# Shaping a minibinder against PhoU

The starting design was a helical minibinder of 94 residues, modelled against PhoU, the phosphate-specific transport system accessory protein from Pseudomonadota. All structures and binding effects here are predictions, and experiments might show something different.

Target sequence: MSIPTSAHTLKKFDEELSTLRDLVLKMGGIVEEQVLRAMEAIERGDSDIARSVIERDRDIDRLELKADEEVAQLLARRAPLGIDLRTVLTLSKTVNDLERIGDEAKKIARIAIQLQGGSEASEGVLHLAEIGTLSRLALNMLHGALDALVRLDLDRATRVGEDDDALDDAYKNMVGALTTYMAQHPNSVSQAVQVMFAIKALERIGDHSKNIAEYVFYLVEGRDVRHPKSNPAMQGESSDKPA

Starting binder: SSASALFAAFARELSRSLSLYDGDDDAEFARRLRELIDILKSAASSGAPLDAVSERLIRSADSSGGSSSGSEEAFREVLLVFGAVLELARRRRQ

This is the structural model for those sequences.
């Protein structure tokens, strides 16, 4: 183990950690855009948007590789402890969930192509599944989870958890509606099965967003425990109430 | 028969959906989906009745209950959906 002996060593850790944070935030922004564009593709029946979503997934893959490399270097070179270790691990876990959200967006884009966009039957099934409602819930959860992580905001993270309950309930209702539709319209099962997997992808996006929000609790609880607010020499920090 | 046509339609559409699950994280779900596809193809070729196939799918979902694996829960849901579709289709034909 190399023990830091100068301010330059601590400065390099902070710079490398900041680099990792920037990669994760950039990845998050791209993933949010990919979900939005995948939903635009399926709702508009636009295969060109869908193909661009599939192609751009390579950017997410590149960022994942860069972030994984940075995590490995930080762990191997700096041997972080306590809150610093938890921060690196949380960012690594967030990268994993973001990559999985990107994969779900790609699945939605592939489904948009399979639906051959703009058919009246496909529009009817998409409306029945209320896919726009699920889309807004999932996107709000993803945005909220990333915002909560950046700000270490427990109130926002709690709301992501509550939004997951709403997403789960909406998803179950829409699965039920698609189930009834398939039983009533055996000649139109193709579109209903495709839309079923699209709303499943949205539900999984919500699940991964909830995971990211849960990492905020892990960080803040550890930060609060390690924060020296019980130190008598430090004035207002010991009297602050967590949010 | 119309039951065989429904089983074949489900098998065909699930087969198309396999391409969505080509990543390493999806391998177990894809494997389970292939098993379901085979069940439906066999049911279509043998002329199995709707209630027998529906009961088999629902029972398979119930026997896998309690697993904490996301892949297992996702597949259990697929079984319950198609089982329910088959049961509702059976009721409507009576």
């Amino acid at each position: 183990m190399s023990i830091p002996t100068s301010a330059h060593t601590l400065k390099k850790f902070d710079e490398e950690l900041s680099t990792l944070r920037d990669l994760v935030l950039k990845m998050g922004g791209i993933v949010e855009e990919q979900v939005l564009r995948a939903m635009e593709a399926i709702e508009r029946g636009d295969s060109d948007i869908a193909r661009s979503v599939i192609e751009r997934d390579r950017d997410i893959d590149r960022l994942e590789l860069k972030a994984d490399e940075e995590v490995a270097q930080l762990l191997a070179r700096r041997a972080p402890l306590g809150i610093d270790l938890r921060t690196v691990l949380t960012l690594s876990k967030t990268v994993n969930d973001l990559e999985r959200i990107g994969d779900e967006a790609k699945k939605i884009a592939r489904i948009a192509i399979q639906l051959q966009g703009g058919s009246e039957a496909s529009e009817g099934v998409l409306h029945l599944a209320e896919i726009g409602t699920l889309s807004r819930l999932a996107l709000n959860m993803l945005h909220g989870a990333l915002d909560a992580l950046v700000r270490l905001d427990l109130d926002r993270a709690t709301r992501v958890g509550e939004d997951d309950d709403a997403l789960d309930d909406a998803y179950k209702n829409m699965v039920g509606a698609l189930t009834t539709y398939m039983a009533q319209h055996p000649n139109s099962v193709s579109q209903a099965v495709q839309v079923m997997f699209a709303i499943k992808a949205l539900e999984r996006i919500g699940d991964h967003s909830k995971n990211i929000a849960e990492y905020v609790f892990y960080l803040v609880e550890g930060r609060d425990v390690r924060h020296p607010k019980s130190n008598p020499a430090m004035q207002g920090e010991s009297s602050d109430k967590p949010a | 028969s119309s039951a065989s046509a429904l089983f074949a339609a489900f098998a065909r559409e699930l087969s198309r959906s396999l391409s969505l699950y080509d990543g390493d994280d999806d391998a177990e779900f894809a494997r389970r989906l292939r098993e379901l596809i085979d069940i439906l193809k066999s049911a279509a070729s043998s002329g199995a009745p709707l209630d027998a196939v529906s009961e088999r799918l629902i029972r398979s979902a119930d026997s896998s209950g309690g697993s904490s694996s996301g892949s297992e829960e996702a597949f259990r849901e697929v079984l319950l959906v198609f089982g329910a579709v088959l049961e509702l289709a059976r009721r409507r034909r009576q």

The binder rested mainly on its first and fourth helices, which covered a largely nonpolar stretch of PhoU including Met182, Ala183, Val189, Val193, Met196 and Phe197. The loop after its first helix and the start of its second presented aspartates to a charged patch, where PhoU's Arg100, Lys107 and Arg110 lay alongside Glu99 and Asp103. This design was the first baseline.

## Glu20, Glu21, Lys88 and Val92

Glutamate in place of both Leu20 and Tyr21, lysine in place of Leu88 and valine in place of Arg92 reduced predicted binding. Leu20 and Tyr21 had together covered PhoU's Lys107, Arg110, Ile111 and Phe197, whereas Glu20 only grazed its Gln114 and Glu21 had no lasting partner. Lys88 lay against PhoU's Thr179, Thr180 and Ala183, but Val92 lost its hold on target Gln184. New contacts elsewhere apparently failed to offset the lost packing and broken links to target Arg110.

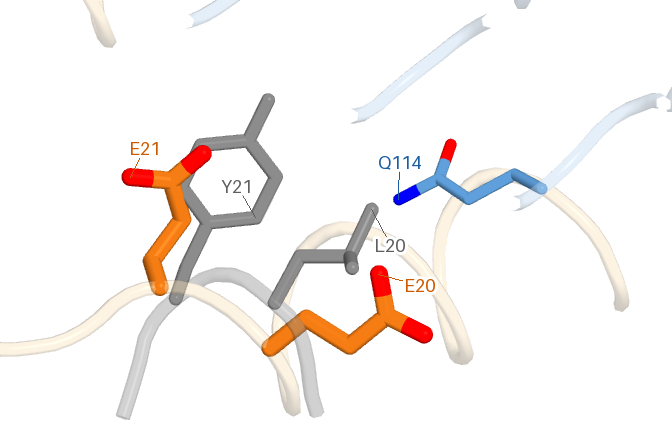
Glutamate in place of Leu20 and Tyr21 near PhoU's Gln114, with the old binder laid onto the new pose (old side chains gray, new ones orange, target residues blue). Dashes in these pictures mark polar contacts in a single prediction; the discussion ignores those that don't recur across predictions.

## Gln17, Ala19, Met50 and Asp93

Glutamine in place of Ser17, alanine in place of Ser19, methionine in place of Leu50 and aspartate in place of Arg93 were strongly disfavored by the calculation. Ser17 had sat against PhoU's Phe197 and Ser19 had made a backbone hydrogen bond with its Arg110, while the other positions had no consistent contact. The variant could not be placed reliably, leaving the cause uncertain.

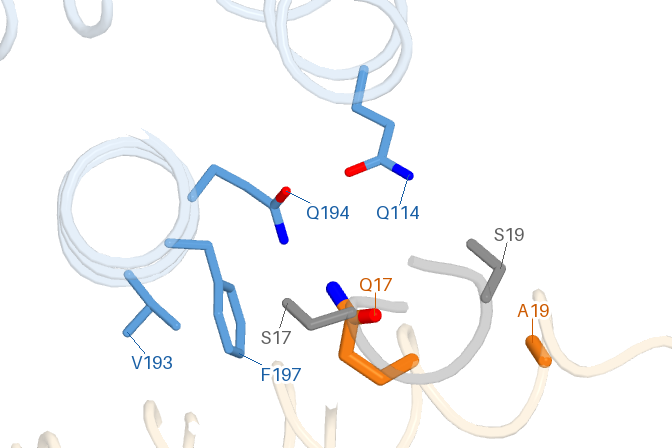
Glutamine in place of Ser17 and alanine in place of Ser19, with PhoU's Gln114, Val193, Gln194 and Phe197.

## Ala6, Ile10, Gln14 and Glu22

With alanine in place of Leu6, isoleucine in place of Phe10, glutamine in place of Leu14 and glutamate in place of Asp22, the variant came out far behind in the prediction. No dependable pose emerged. Phe10 and Leu14 had covered PhoU's Val189 and Phe197, so a smaller, more polar helix face may have matched poorly, though Asp22's salt bridge to target Arg110 was also at stake.

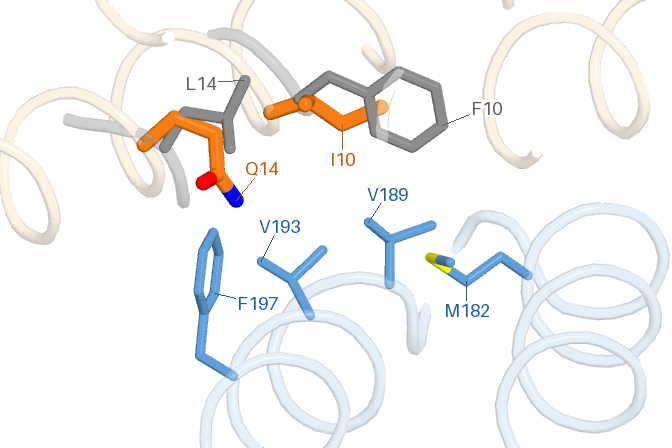
Glutamine in place of Leu14 and isoleucine in place of Phe10, laid onto the earlier pose, with PhoU's Met182, Val189, Val193 and Phe197.

## His25

Histidine in place of Asp25 improved predicted binding. The aspartate had formed a salt bridge with PhoU's Arg100 but sat close to its acidic Glu99 and Asp103. Histidine, usually neutral, still leaned on the arginine, and relief from repulsion probably outweighed the lost bridge. This variant became the baseline.

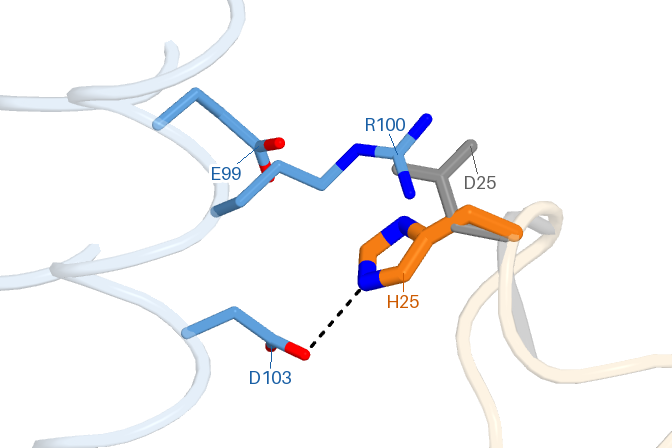
Histidine in place of Asp25, with PhoU's Glu99, Arg100 and Asp103.

## Tyr6, Glu65, Thr68 and Glu70

Tyrosine in place of Leu6, glutamate in place of both Gly65 and Gly70, and threonine in place of Ser68 were favored by the calculation. Leu6 had merely brushed PhoU's Pro186. Tyr6 packed against target Pro186 and Val189 and hydrogen-bonded to the backbone of target Met182 and Ala183, while the binder's Ala9 also reached that valine.

On the fourth helix, Glu70 formed salt bridges with PhoU's Arg100 and Arg204, which glycine could not do. Loop residues Glu65 and Thr68 made no regular contact. Tyr6 and Glu70 were the likeliest contributors, although neither was isolated here. All four changes joined His25 in the baseline.

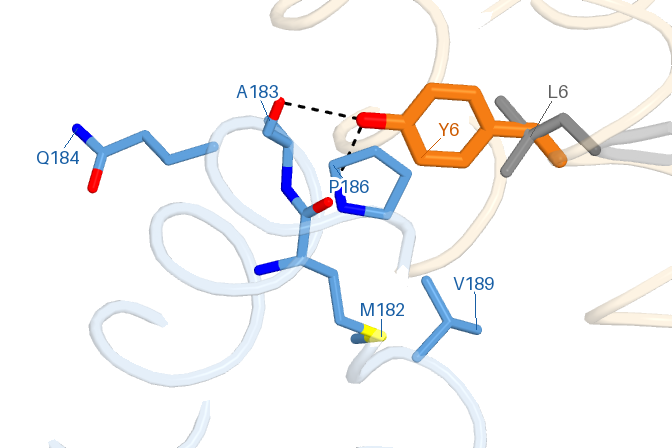
Tyrosine in place of Leu6, with PhoU's Met182, Ala183, Pro186 and Val189.

## Ile13, Met14, Asp19 and Glu22

With isoleucine in place of Glu13, methionine in place of Leu14, aspartate in place of Ser19 and glutamate in place of Asp22, the modelled interface deteriorated sharply. Ile13 kept the old packing but could not hydrogen-bond to PhoU's Ser190. Met14 left target Phe197, and positions 19 and 22 both released target Arg110. Salt bridges from Asp26 and Glu70 were lost too, suggesting widespread disruption. The baseline stood.

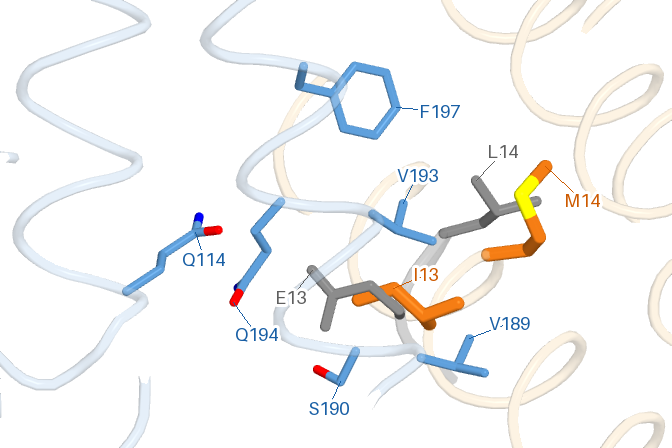
Isoleucine in place of Glu13 and methionine in place of Leu14, with PhoU's Ser190, Val193, Gln194 and Phe197.

## Ser9, Glu22, Asp70 and Glu82

Serine in place of Ala9, glutamate in place of both Asp22 and Phe82, and aspartate in place of Glu70 were expected to reduce affinity greatly. The model found no trustworthy arrangement. Plausibly, a charge was costly where Phe82 had met PhoU's nonpolar Val193, and acids of altered length fitted the target's arginines less well.

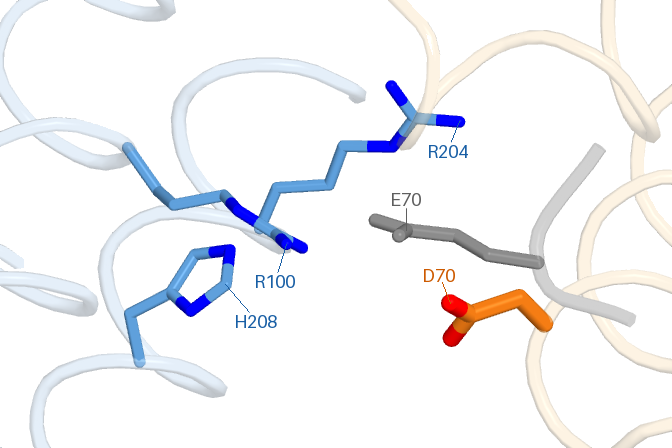
Aspartate in place of Glu70, with PhoU's Arg100, Arg204 and His208.

## Trp10, Gln70, Leu82 and Phe88

Tryptophan in place of Phe10, glutamine in place of Glu70, leucine in place of Phe82 and phenylalanine in place of Leu88 greatly reduced predicted binding. Trp10 met PhoU's Met182 and Val193 instead of Val189, and Tyr6 lost part of its hold nearby, perhaps through crowding. Neutral Gln70 gave up the salt bridges, and Leu82 fell short of target Val193. Phe88 reached target Gln184, but Arg92 lost that contact.

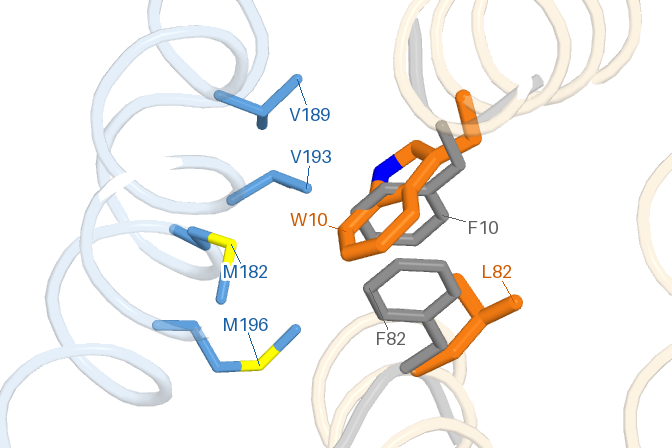
Tryptophan in place of Phe10 and leucine in place of Phe82, with PhoU's Met182, Val189, Val193 and Met196.

## Gln89

Glutamine in place of Ala89 left predicted binding essentially unchanged. Late in the fourth helix, alanine had skimmed PhoU's Ala183, and glutamine hydrogen-bonded to that residue's backbone. Such a bond may only repay the cost of displacing water and ordering a flexible side chain. The change was not kept.

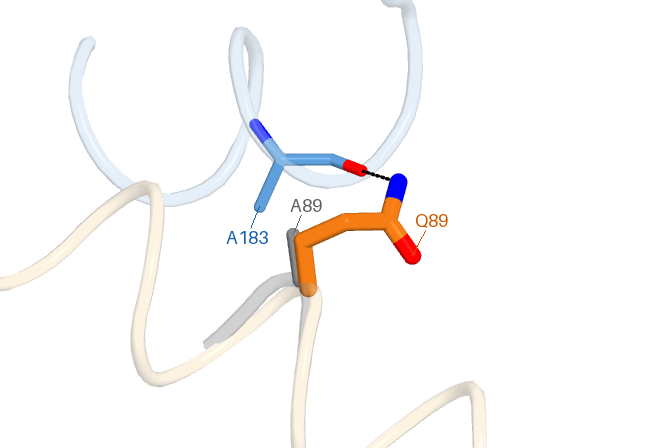
Glutamine in place of Ala89, with PhoU's Ala183.

## Tyr29

Tyrosine in place of Phe29 came out behind in the prediction. In the baseline, this second-helix residue only just reached PhoU's Phe197, and tyrosine made no persistent contact. So small a difference does not readily explain the result.

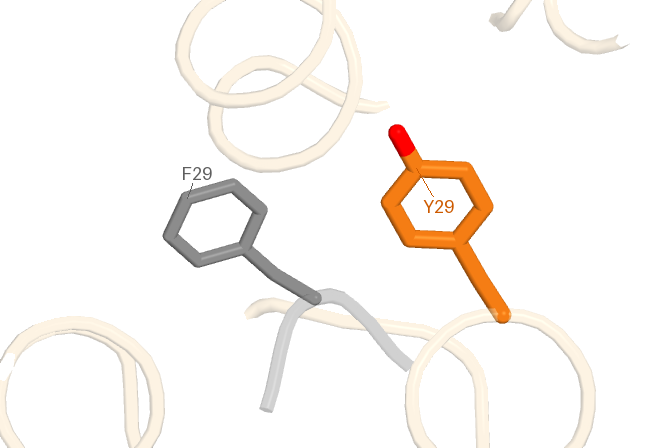
Tyrosine in place of Phe29, with the old binder laid onto the new pose and no target residue near enough to draw.

## Glu84

With glutamate in place of Ala84, predicted binding stayed about the same. The longer side chain turned a glancing contact between the fourth helix and PhoU's Thr179 into packing, but gained no salt bridge, which may explain why it added little. The baseline kept alanine.

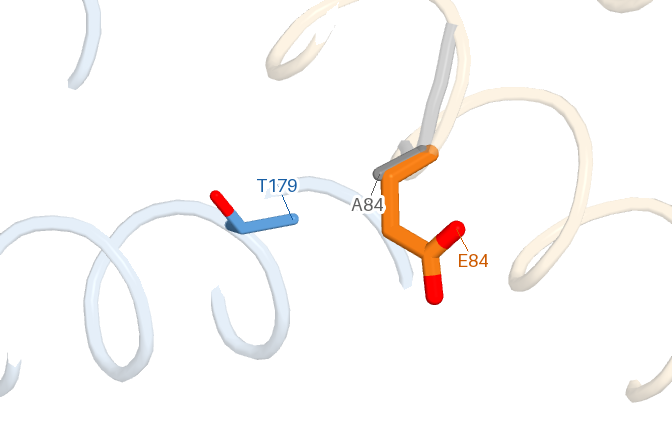
Glutamate in place of Ala84, with PhoU's Thr179.

## Arg21, Ser22, Asp77 and Leu82

Arginine in place of Tyr21, serine in place of Asp22, aspartate in place of Glu77 and leucine in place of Phe82 were heavily disfavored by the calculation. The binder shifted, although Asp77 preserved the hydrogen bond to PhoU's Tyr171 and the salt bridge to its Lys200. Arg21 stayed on target Phe197 but left Lys107, Ser22 lost target Arg110, and Leu82 lost target Val193. A more positive loop probably suited the neighboring basic residues poorly.

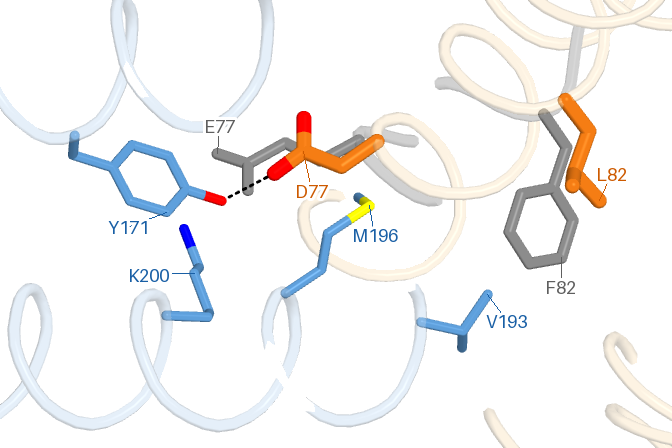
Aspartate in place of Glu77 and leucine in place of Phe82, with PhoU's Tyr171, Val193, Met196 and Lys200.

## Gln16, Gln17, Gly19 and Val82

Glutamine in place of both Arg16 and Ser17, glycine in place of Ser19 and valine in place of Phe82 came out far behind in the prediction. Gln17 gained a hydrogen bond to PhoU's Gln114 as position 16 loosened from it. Gly19 and Val82 lost their target contacts, and the salt bridges from Asp22 and Glu70 disappeared. Glycine may have frayed the first helix's end, while valine was probably too small to reach target Val193.

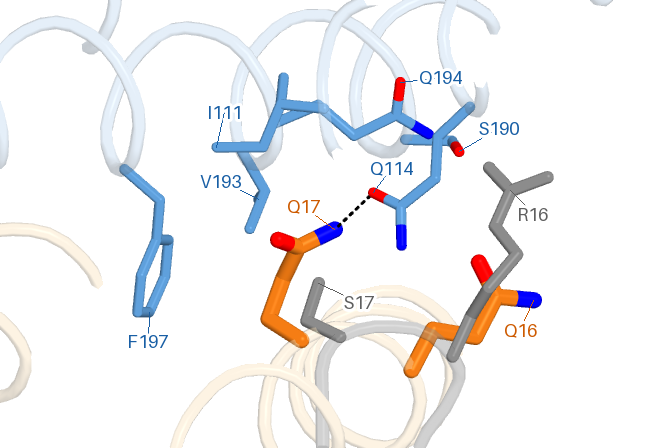
Glutamine in place of Arg16 and Ser17, with PhoU's Gln114, Ser190, Gln194 and Phe197.

## Asn9, His20, Arg70 and Ser82

Asparagine in place of Ala9, histidine in place of Leu20, arginine in place of Glu70 and serine in place of Phe82 sharply reduced predicted binding. With no credible pose, only the old contacts offered clues. Polar groups replaced side chains that had touched PhoU's Val189, Ile111 and Val193, and a positive charge replaced the partner of its Arg100 and Arg204.

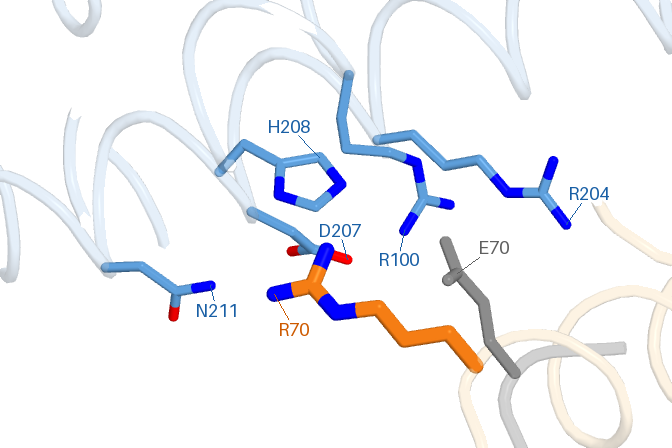
Arginine in place of Glu70, laid onto the earlier pose, with PhoU's Arg100, Arg204, Asp207 and His208.

## Gln6, Ala19, Lys74 and Asp84

Glutamine in place of Tyr6, alanine in place of Ser19, lysine in place of Ala74 and aspartate in place of Ala84 were expected to reduce affinity by a wide margin. Placement was again uncertain. Possible causes included losing the tyrosine's packing and hydrogen bonds, and putting a positive charge near PhoU's Lys200 and Arg204.

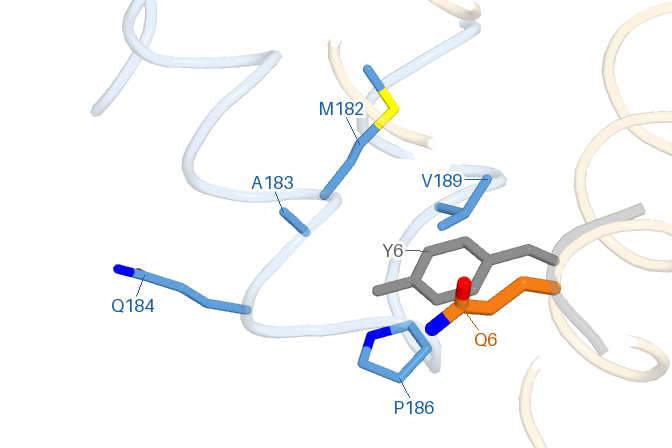
Glutamine in place of Tyr6, laid onto the earlier pose, with PhoU's Met182, Ala183, Pro186 and Val189.

## Phe6

Phenylalanine in place of Tyr6 was strongly disfavored by the calculation. The ring lay against PhoU's Ala183 and Pro186, but the hydrogen bonds to the target backbone vanished, and neither Phe6 nor Ala9 packed against target Val189. Since only a hydroxyl was removed, that group appeared important, probably both for bonding and for positioning the ring.

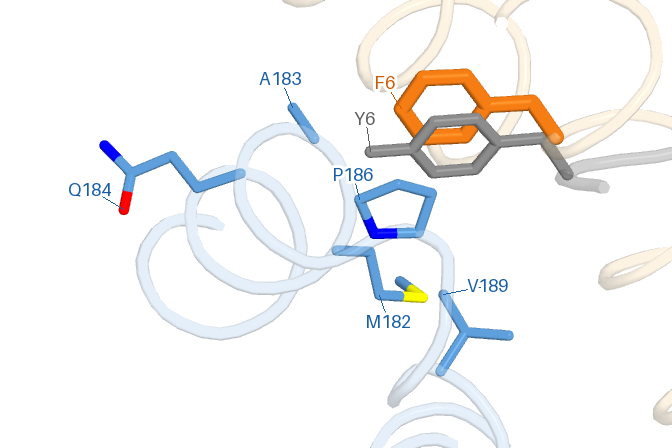
Phenylalanine in place of Tyr6, with PhoU's Met182, Ala183, Pro186 and Val189.

## The resulting design

The best design carried Tyr6, His25, Glu65, Thr68 and Glu70. It came out far ahead of the start in the prediction, with a confidently modelled interface in which His25 also hydrogen-bonded to PhoU's Asp103.

Final binder: SSASAYFAAFARELSRSLSLYDGDHDAEFARRLRELIDILKSAASSGAPLDAVSERLIRSADSSEGSTSESEEAFREVLLVFGAVLELARRRRQ

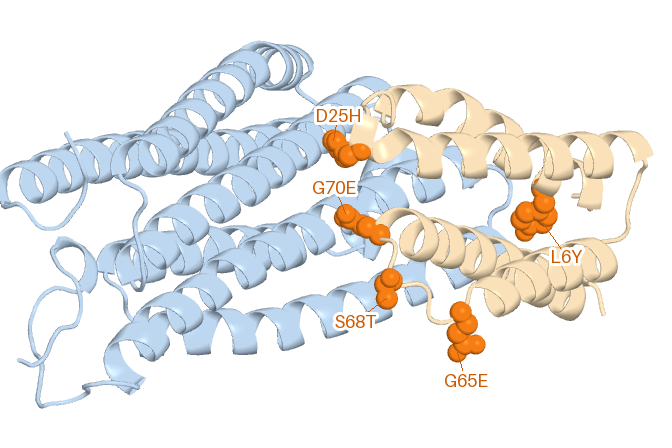
The whole final complex, with PhoU pale blue, the binder pale orange and side chains that differ from the start as orange spheres.

## What PhoU wants from a binder

The clearest lessons came from single changes. The predictions favored tyrosine at binder position 6, where its hydroxyl reached the target backbone, histidine over aspartate at 25, beside mixed charges, and phenylalanine over tyrosine at 29. Extra contacts from positions 84 and 89 brought no computed benefit.

Grouped changes gave less certain guidance. The favored designs kept nonpolar Ala9, Phe10, Leu14, Leu20 and Phe82, with aromatic Tyr21, against PhoU's Val189, Val193, Phe197 and Ile111. Around this core, the binder's Glu13 and Ser19 supplied hydrogen bonds, while its Asp22, Asp26, Glu70 and Glu77 paired with target arginines and lysines. The predictions argued against making the core smaller or more polar, removing the acids at 22 and 70, or bringing positive charge toward PhoU's basic residues.